The target was an ester cyclase from Chloroflexota.

Target sequence: MSNSTNKDVIKRFVTEVWNENKADVLDEILDPAYYDYSSEPRNREGLEHLLVIVNEAFPDHKTIIEEIVDEGDTVAVCETFCGTHSGPFRGIPASGKKFEVGRYRFFKVVNGKIVSHRGLLDLPALLRQIGADK

Starting nanobody, numbered sequentially along its chain: EVQLVESGGGVVQPGGSLRLSCAASGFTLSIYNAYWYRQAAGIERELIARIGKKGETLYVDSVKGRFTISRDNSENTMYLQMNSLRAEDTGLYYCAALGYSSSSGRIRVYWGQGTLVTVSS

Folding the sequences together gives this model.
Amino acid sequence: MSNSTNKDVIKRFVTEVWNENKADVLDEILDPAYYDYSSEPRNREGLEHLLVIVNEAFPDHKTIIEEIVDEGDTVAVCETFCGTHSGPFRGIPASGKKFEVGRYRFFKVVNGKIVSHRGLLDLPALLRQIGADK
Amino acid sequence: EVQLVESGGGVVQPGGSLRLSCAASGFTLSIYNAYWYRQAAGIERELIARIGKKGETLYVDSVKGRFTISRDNSENTMYLQMNSLRAEDTGLYYCAALGYSSSSGRIRVYWGQGTLVTVSS
């Protein structure tokens, strides 16, 4: 049961939810008990908050899947996250600068639903590229 | 021009109720996800509730069972019914929506100006 379906769920998450801002897709692909180690709160509300933050700060943001692998219920993704700092981010006024950084994520997918997410964004590189490194 | 305008804030005692409104103009609120945020003094805005395009609602744990988000599509207006208010609910309440901007050709976040809620003992 190698699961192109599990990878397909994550590809929908990246493409439709993040790149196309279709947060209602989460009703189809997110488990009701979804746990997000990387958001606050650590649930769907936290994830939707991150979507708002990212779309405010980087309206042209895009995530490119560089590599995606799965084993059992786990899907791992190596991503490039890019955009232009054209809105406020973490209290930092828009700089107009472009950025391109790595993002690395692990998901658990069960019965076609994302149950959990853990990720790490190269935030230090992002802050350097927008001139906010100190 | 896209605008979101909050109203209905005020001063209320603990245990009281308020209903906030967020009237949208310049776009159709119901075809996008819409959100309520609050901001206490010295703290970043926090998401408290969301209503989806199909009417699906989400709440943070601190407001579940006390707050109800809703939308009237004929009035292009979103609401937040706040019951059993507590001192920690004091803050500036904002509505937000991800909406299409014809001038930029992209989805953008639009914010209202905020309406103040004070829960005083």

All structures and binding outcomes below were computed, and none was measured in an assay.

## Trial 1: L58Q

Weaker binding to the target was computed for L58Q. In the parent sequence, Leu58 of the binder's CDR2 loop lay against Arg44 and Glu45 on a target helix. Glutamine gave no reliable bound structure, so its contacts could not be read. Leucine may have suited the site because even charged residues offer hydrocarbon stems to pack against.

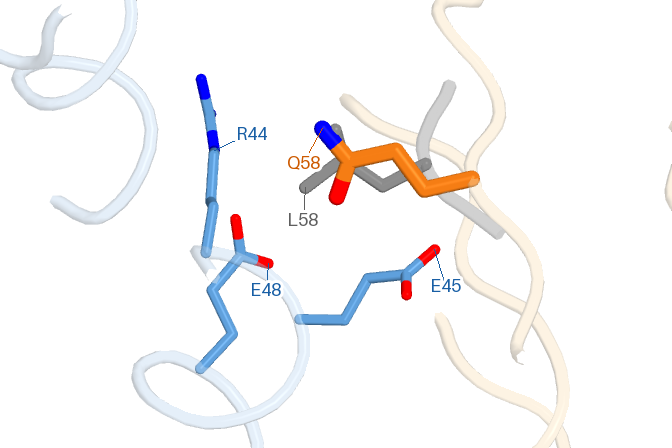
L58Q, with the old side chain in gray, the new one in orange, and target Arg44, Glu45 and Glu48 in blue. Throughout, dashed lines are the polar contacts of just the one model drawn; the text goes by what most predictions agree on, which may be fewer bonds.

## Trial 2: V109Q

For V109Q, the model expected binding to fall. Val109 in CDR3 had nestled against the target's helical Val52, Asn55 and Glu56, whereas the variant could not be placed with confidence. A longer, polar side chain plausibly fitted this patch less well than compact valine.

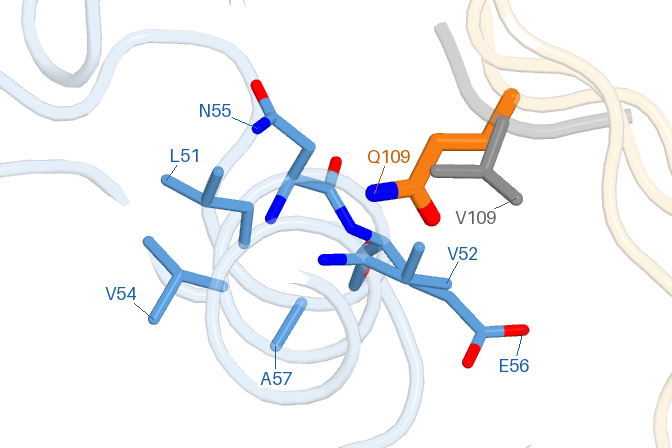
V109Q laid onto the parent's pose, near target Val52, Asn55 and Glu56.

## Trial 3: Y35R

Modeling suggested that Y35R loosened binding relative to the parent sequence. Tyr35 in CDR1 had hydrogen-bonded to target Glu48 and leaned on target Val52. Arginine might in principle have paired with the glutamate, but no dependable pose emerged, perhaps because its flexible chain could not replace the ring.

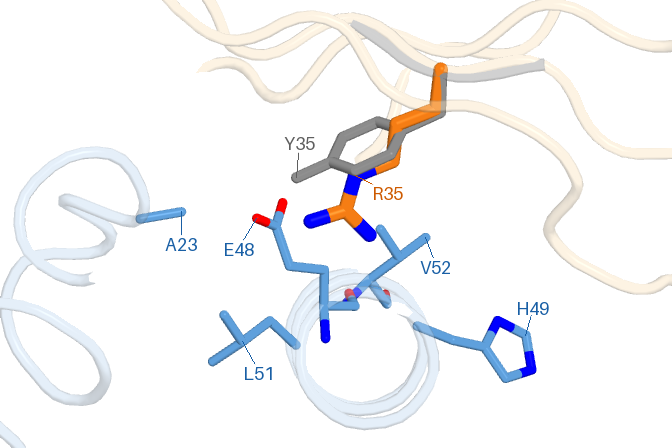
Y35R superimposed on the parent's pose, beside target Glu48, His49 and Val52.

## Trial 4: N33R

Introducing N33R was predicted to raise binding. Asn33 in CDR1 had only grazed target Ala23, Asp24 and Glu48. The longer arginine rested on Ala23 and formed salt bridges with Asp24 and Glu48.

There were costs: Arg33 sat near the target's positive Arg44, binder Tyr35 lost its hydrogen bond, and binder Glu56 and Asp61 approached target Asp24 and Glu45, respectively. The salt bridges apparently outweighed these, and N33R entered the parent sequence.

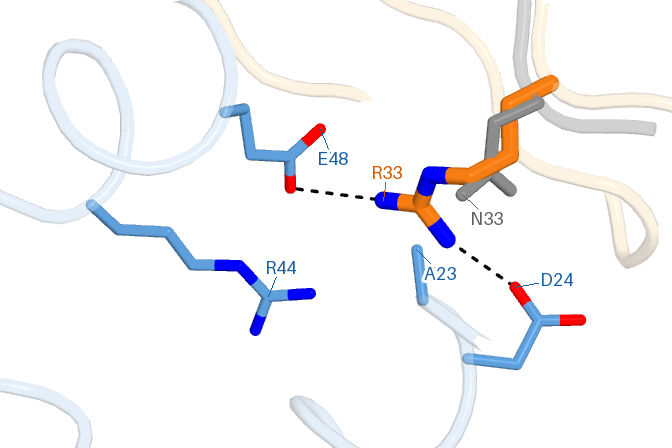
N33R among target Ala23, Asp24, Arg44 and Glu48.

## Trial 5: L58F

When the binder took on L58F, its predicted engagement with the target was severely impaired. Leucine's packing against target Arg44 and Glu45 gave way to an uncertain pose. Since both polar glutamine and nonpolar phenylalanine had fared worse, leucine's size and shape probably mattered, beyond its hydrophobicity.

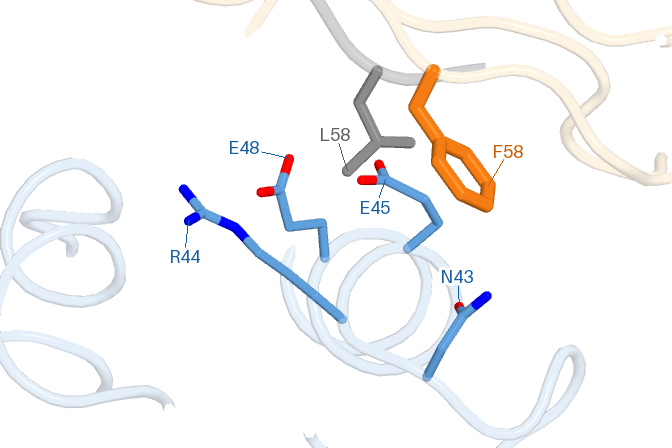
L58F beside target Asn43, Arg44, Glu45 and Glu48.

## Trial 6: Y35F

With Y35F, the modeled binder gripped the target far worse. The swap removed only a hydroxyl group, yet left no trustworthy complex. In this parent sequence, Tyr35 touched target Val52 but no longer hydrogen-bonded to target Glu48, so the contacts did not explain so large a loss.

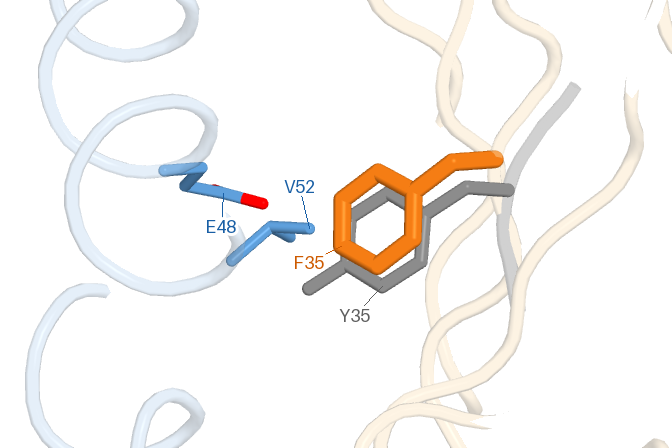
Y35F next to target Glu48 and Val52.

## Trial 7: K53N and Y59D

Much weaker binding was computed for K53N with Y59D, both in CDR2. Lys53 had formed a salt bridge with target Asp24, while Tyr59 had scarcely reached target Glu45. The variant's placement was unresolved. Removing a positive charge and adding a negative one probably suited this acidic surface poorly, though neither swap was tested alone.

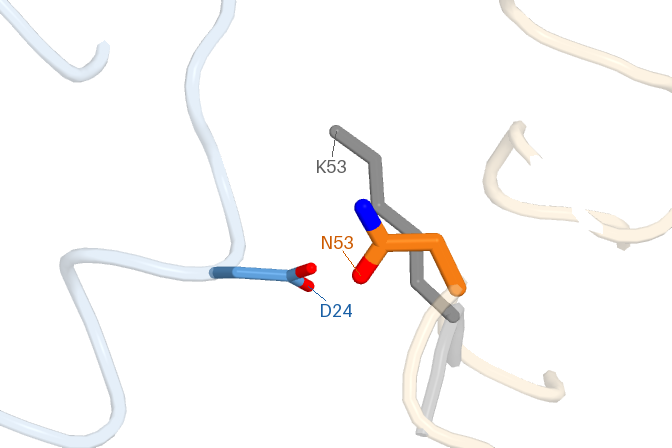
K53N opposite target Asp24.

## Trial 8: K53S and L58F

For K53S with L58F, the model expected binding to fall steeply. Serine could not reproduce the salt bridge from Lys53 to target Asp24, and the leucine covering target Arg44 and Glu45 was again removed. No reliable pose resulted. Because L58F alone had already caused a large drop, the cost of K53S remained unknown.

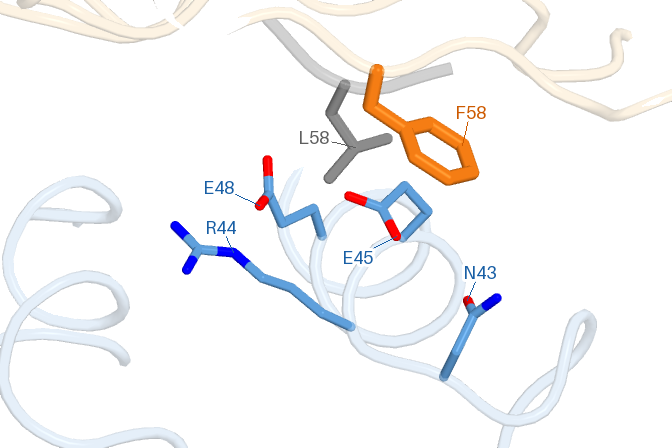
L58F in the double variant, with target Arg44, Glu45 and Glu48.

## Trial 9: L58F and V109T

Modeling suggested that L58F with V109T greatly loosened binding. Leu58 had contacted target Arg44 and Glu45, and Val109 had contacted target Val52, Asn55 and Glu56; their replacements could not be located reliably. Threonine resembles valine in shape but carries a hydroxyl, and the damaging L58F obscured whether that polarity was tolerated.

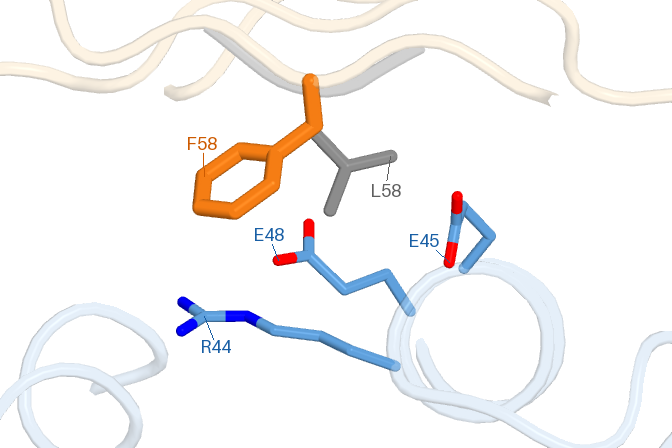
L58F laid onto the parent's pose, facing target Arg44, Glu45 and Glu48.

## Trial 10: Y35I

Introducing Y35I was predicted to lower binding sharply. Isoleucine might have seemed a reasonable partner for target Val52, which Tyr35 had touched, but the variant found no convincing pose. Taken with arginine and phenylalanine, it suggested that this position needed both the ring and the hydroxyl of tyrosine.

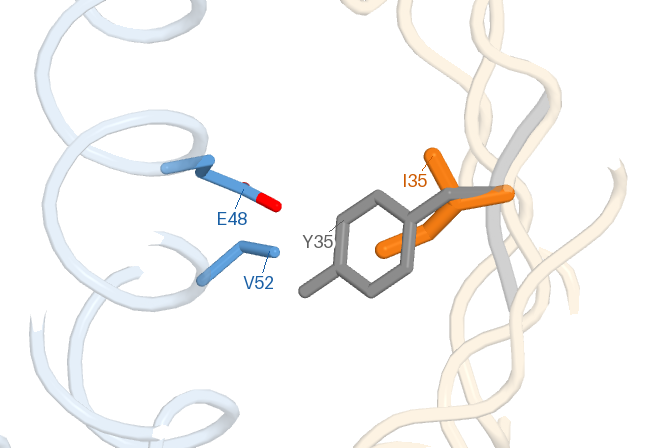
Y35I overlaid on the parent's pose, with target Glu48 and Val52.

## Trial 11: V109A

When the binder took on V109A, its expected engagement was greatly impaired. Alanine lacked the branches with which valine had met target Val52, Asn55 and Glu56, and the complex became uncertain. Both a longer and a shorter residue had now lost ground, pointing to a close steric fit.

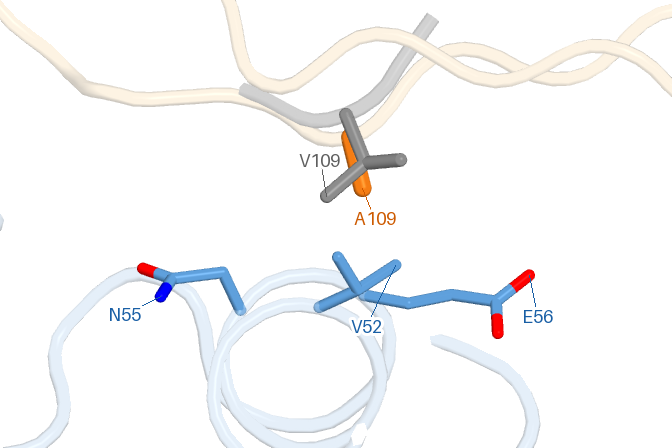
V109A beside target Val52, Asn55 and Glu56.

## Trial 12: I107G

With I107G, the binder was predicted to grip the target far better. Ile107 in CDR3 had rested on Asn21 in a target loop. Glycine gave up that contact and made a main-chain hydrogen bond to the backbone of Pro59 in another target loop.

Elsewhere, binder Tyr35 regained its hydrogen bond to target Glu48, binder Leu98 met target Leu51, and binder Tyr100 hydrogen-bonded to the backbone of target Asn19, although binder Lys53 lost its packing against target Asp24. Removing a bulky side chain may have let CDR3 settle more closely. I107G joined N33R in the parent sequence.

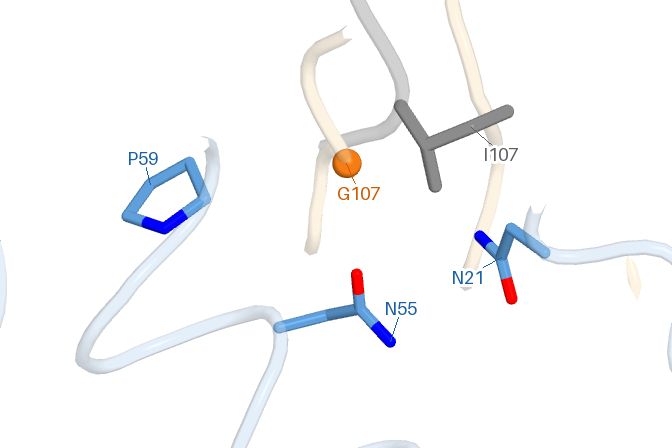
I107G near target Asn21, Asn55 and Pro59.

## Trial 13: L58D and G99N

Far weaker binding was computed for L58D with G99N. Asp58 lost leucine's contact with target Arg44 and put a negative charge against target Glu45. In CDR3, Asn99 kept the backbone hydrogen bond that glycine had made to target Asn21.

The neighboring Leu98 left target Leu51, and Tyr100 left target Asn19 and Glu20. Gains elsewhere, including a salt bridge from binder Arg33 to target Asp27, did not compensate. Charge repulsion, a disturbed CDR3 or both could have been responsible.

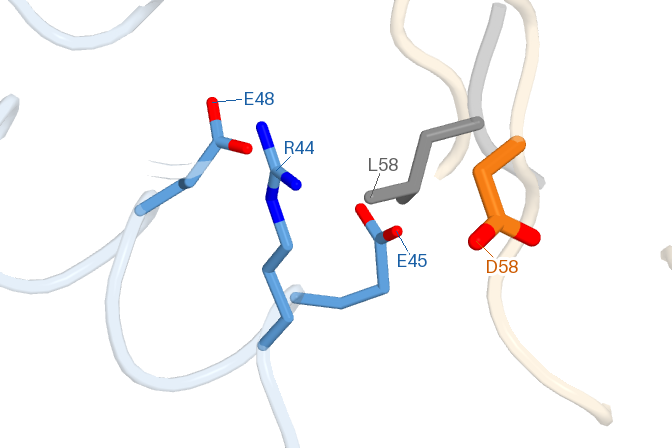
L58D facing target Arg44, Glu45 and Glu48.

## Trial 14: R50K and G99I

For R50K with G99I, the model expected a large fall in binding. Lys50 in CDR2 behaved much like arginine, forming a salt bridge with target Glu48 while lying near target Arg44. Ile99, however, lost the backbone hydrogen bond to target Asn21 and found no lasting partner.

The binder shifted, separating its Tyr35 from target Val52 and its Leu98 from target Leu51, while forming some new contacts elsewhere. This cast suspicion on bulk at position 99, but the paired swaps could not establish it as the cause.

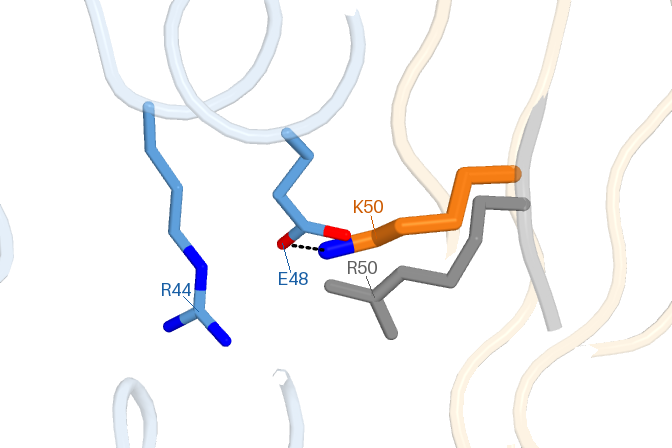
R50K with target Arg44 and Glu48.

## Trial 15: R33Y and G107K

The modeled complex suggested that R33Y with G107K loosened binding substantially. Tyr33 lay along target Lys22, Ala23 and Asp24 and hydrogen-bonded to Asp24, but arginine's salt bridges to Asp24 and Glu48 were gone. Lys107 retained the backbone bond to target Pro59, showing that it did not require glycine, and added packing as well as hydrogen bonds to the backbone of target Asn19 and His61.

Meanwhile, binder Leu98, Tyr100 and Gly105 lost contacts with target Leu51, Asn19 and Lys62, respectively. The new interactions apparently could not repay the lost charge pairing and CDR3 contacts, though each swap's share was unknown.

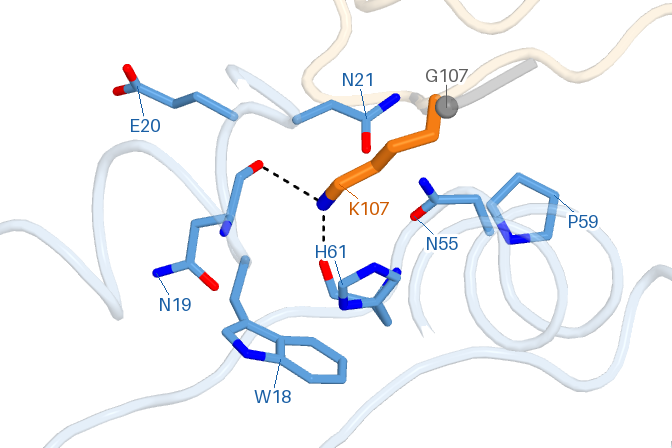
G107K among target Asn19, Asn21, Asn55, Pro59 and His61.

## Trial 16: E56N

Introducing E56N left predicted binding about the same. The binder's Glu56, in CDR2, had sat near the like-charged Asp24 and Asp27 of the target. Asparagine removed that conflict and hydrogen-bonded to Asp27. The contacts looked more favorable and did not explain the lack of gain. The parent sequence stayed unchanged.

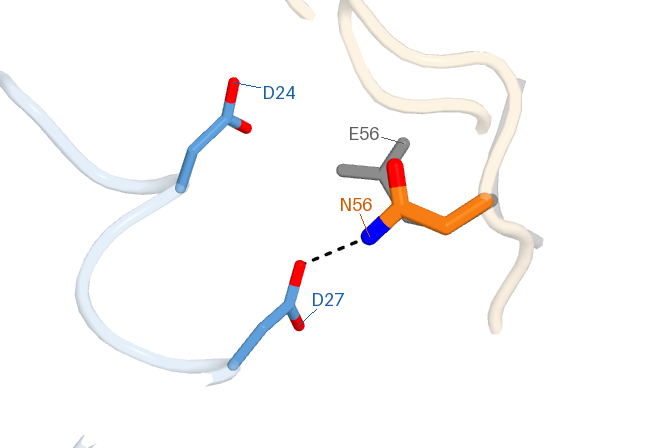
E56N beside target Asp24 and Asp27.

## Trial 17: I31G and E56N

When the binder took on I31G with E56N, its predicted engagement was enhanced. Asn56 again replaced an unfavorable charge pairing with a hydrogen bond to target Asp27. Position 31 in CDR1 made no persistent contact as either isoleucine or glycine.

Since E56N alone had been neutral, the gain appeared to depend on I31G, by itself or in cooperation with Asn56. The contacts did not reveal why, although glycine could have relaxed the loop. Both swaps were carried into the parent sequence.

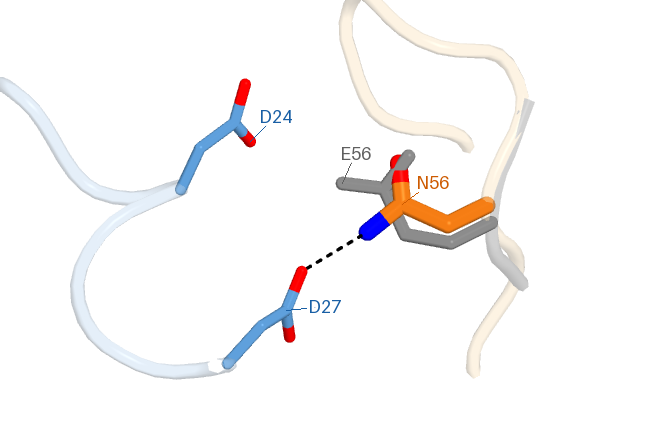
E56N in the double variant, near target Asp24 and Asp27.

## Trial 18: V109A

With V109A in the updated parent sequence, the modeled binder gripped the target far worse. Val109 had touched target Asn55 and Glu56, whereas alanine reached only Glu56. A new contact between binder Leu98 and target Val52 did not make up the difference. Alanine had now fared poorly in two backgrounds, probably because it underfilled the space against the helix, and valine was retained.

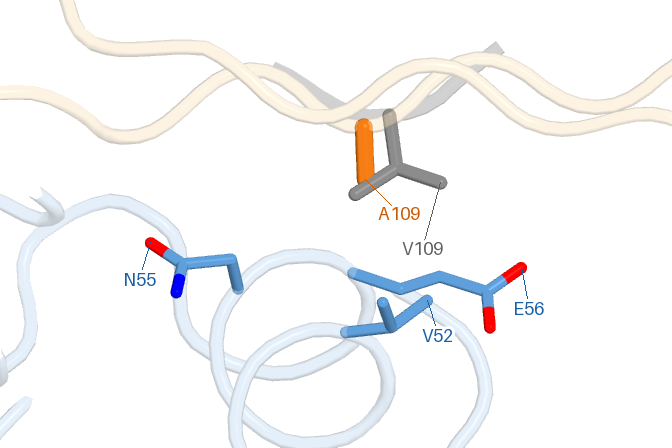
V109A with target Val52, Asn55 and Glu56.

## What the predictions favored

The highest-ranked design carried I31G, N33R, E56N and I107G, and was predicted to bind far better than the starting nanobody.

Final sequence: EVQLVESGGGVVQPGGSLRLSCAASGFTLSGYRAYWYRQAAGIERELIARIGKKGNTLYVDSVKGRFTISRDNSENTMYLQMNSLRAEDTGLYYCAALGYSSSSGRGRVYWGQGTLVTVSS

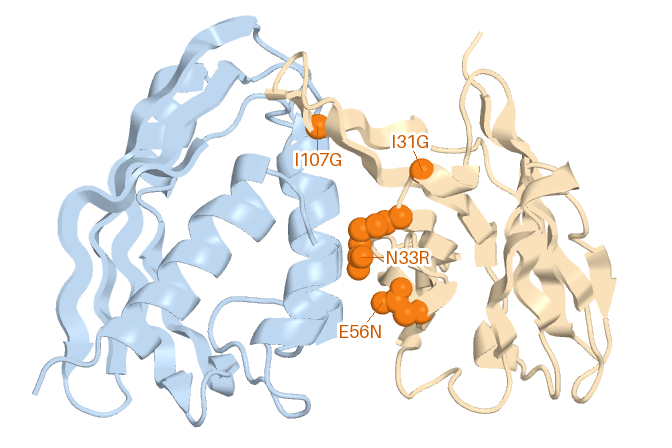
The whole final complex, with the target in pale blue, the binder in pale orange, and side chains that differ from the start as orange spheres.

At the target's acidic patch, the predictions favored long, positive side chains. Binder Arg33 paired with target Asp24 and Glu48, and binder Arg50 also paired with Glu48, despite the nearby target Arg44. Opposite target Asp27, a neutral asparagine at binder position 56 supplied a hydrogen bond, though a gain appeared only alongside Gly31.

Along the target's helical surface from Arg44 to Glu56, the predictions favored particular shapes: tyrosine at binder position 35 against Glu48 and Val52, leucine at 58 against Arg44 and Glu45, and valine at 109 against Asn55 and Glu56. Every single swap at these positions lowered predicted binding, even conservative ones. The binder's Leu98 and framework residues Tyr37, Leu47, Val60 and Trp111 also lined this surface but were never varied.

At the target's loops, the favored design relied largely on backbone hydrogen bonds, with binder Gly99, Gly105 and Gly107 meeting target Asn21, Lys62 and Pro59, respectively. Glycine far outperformed isoleucine at position 107. Paired swaps argued, less firmly, against adding side chains at 99, removing the positive charge at 53, or placing acids near target Glu45. Overall, the predictions favored a binder that met the target's acids with positive charge, preserved its close fit along the helix, and avoided bulk where CDR3 approached the loops.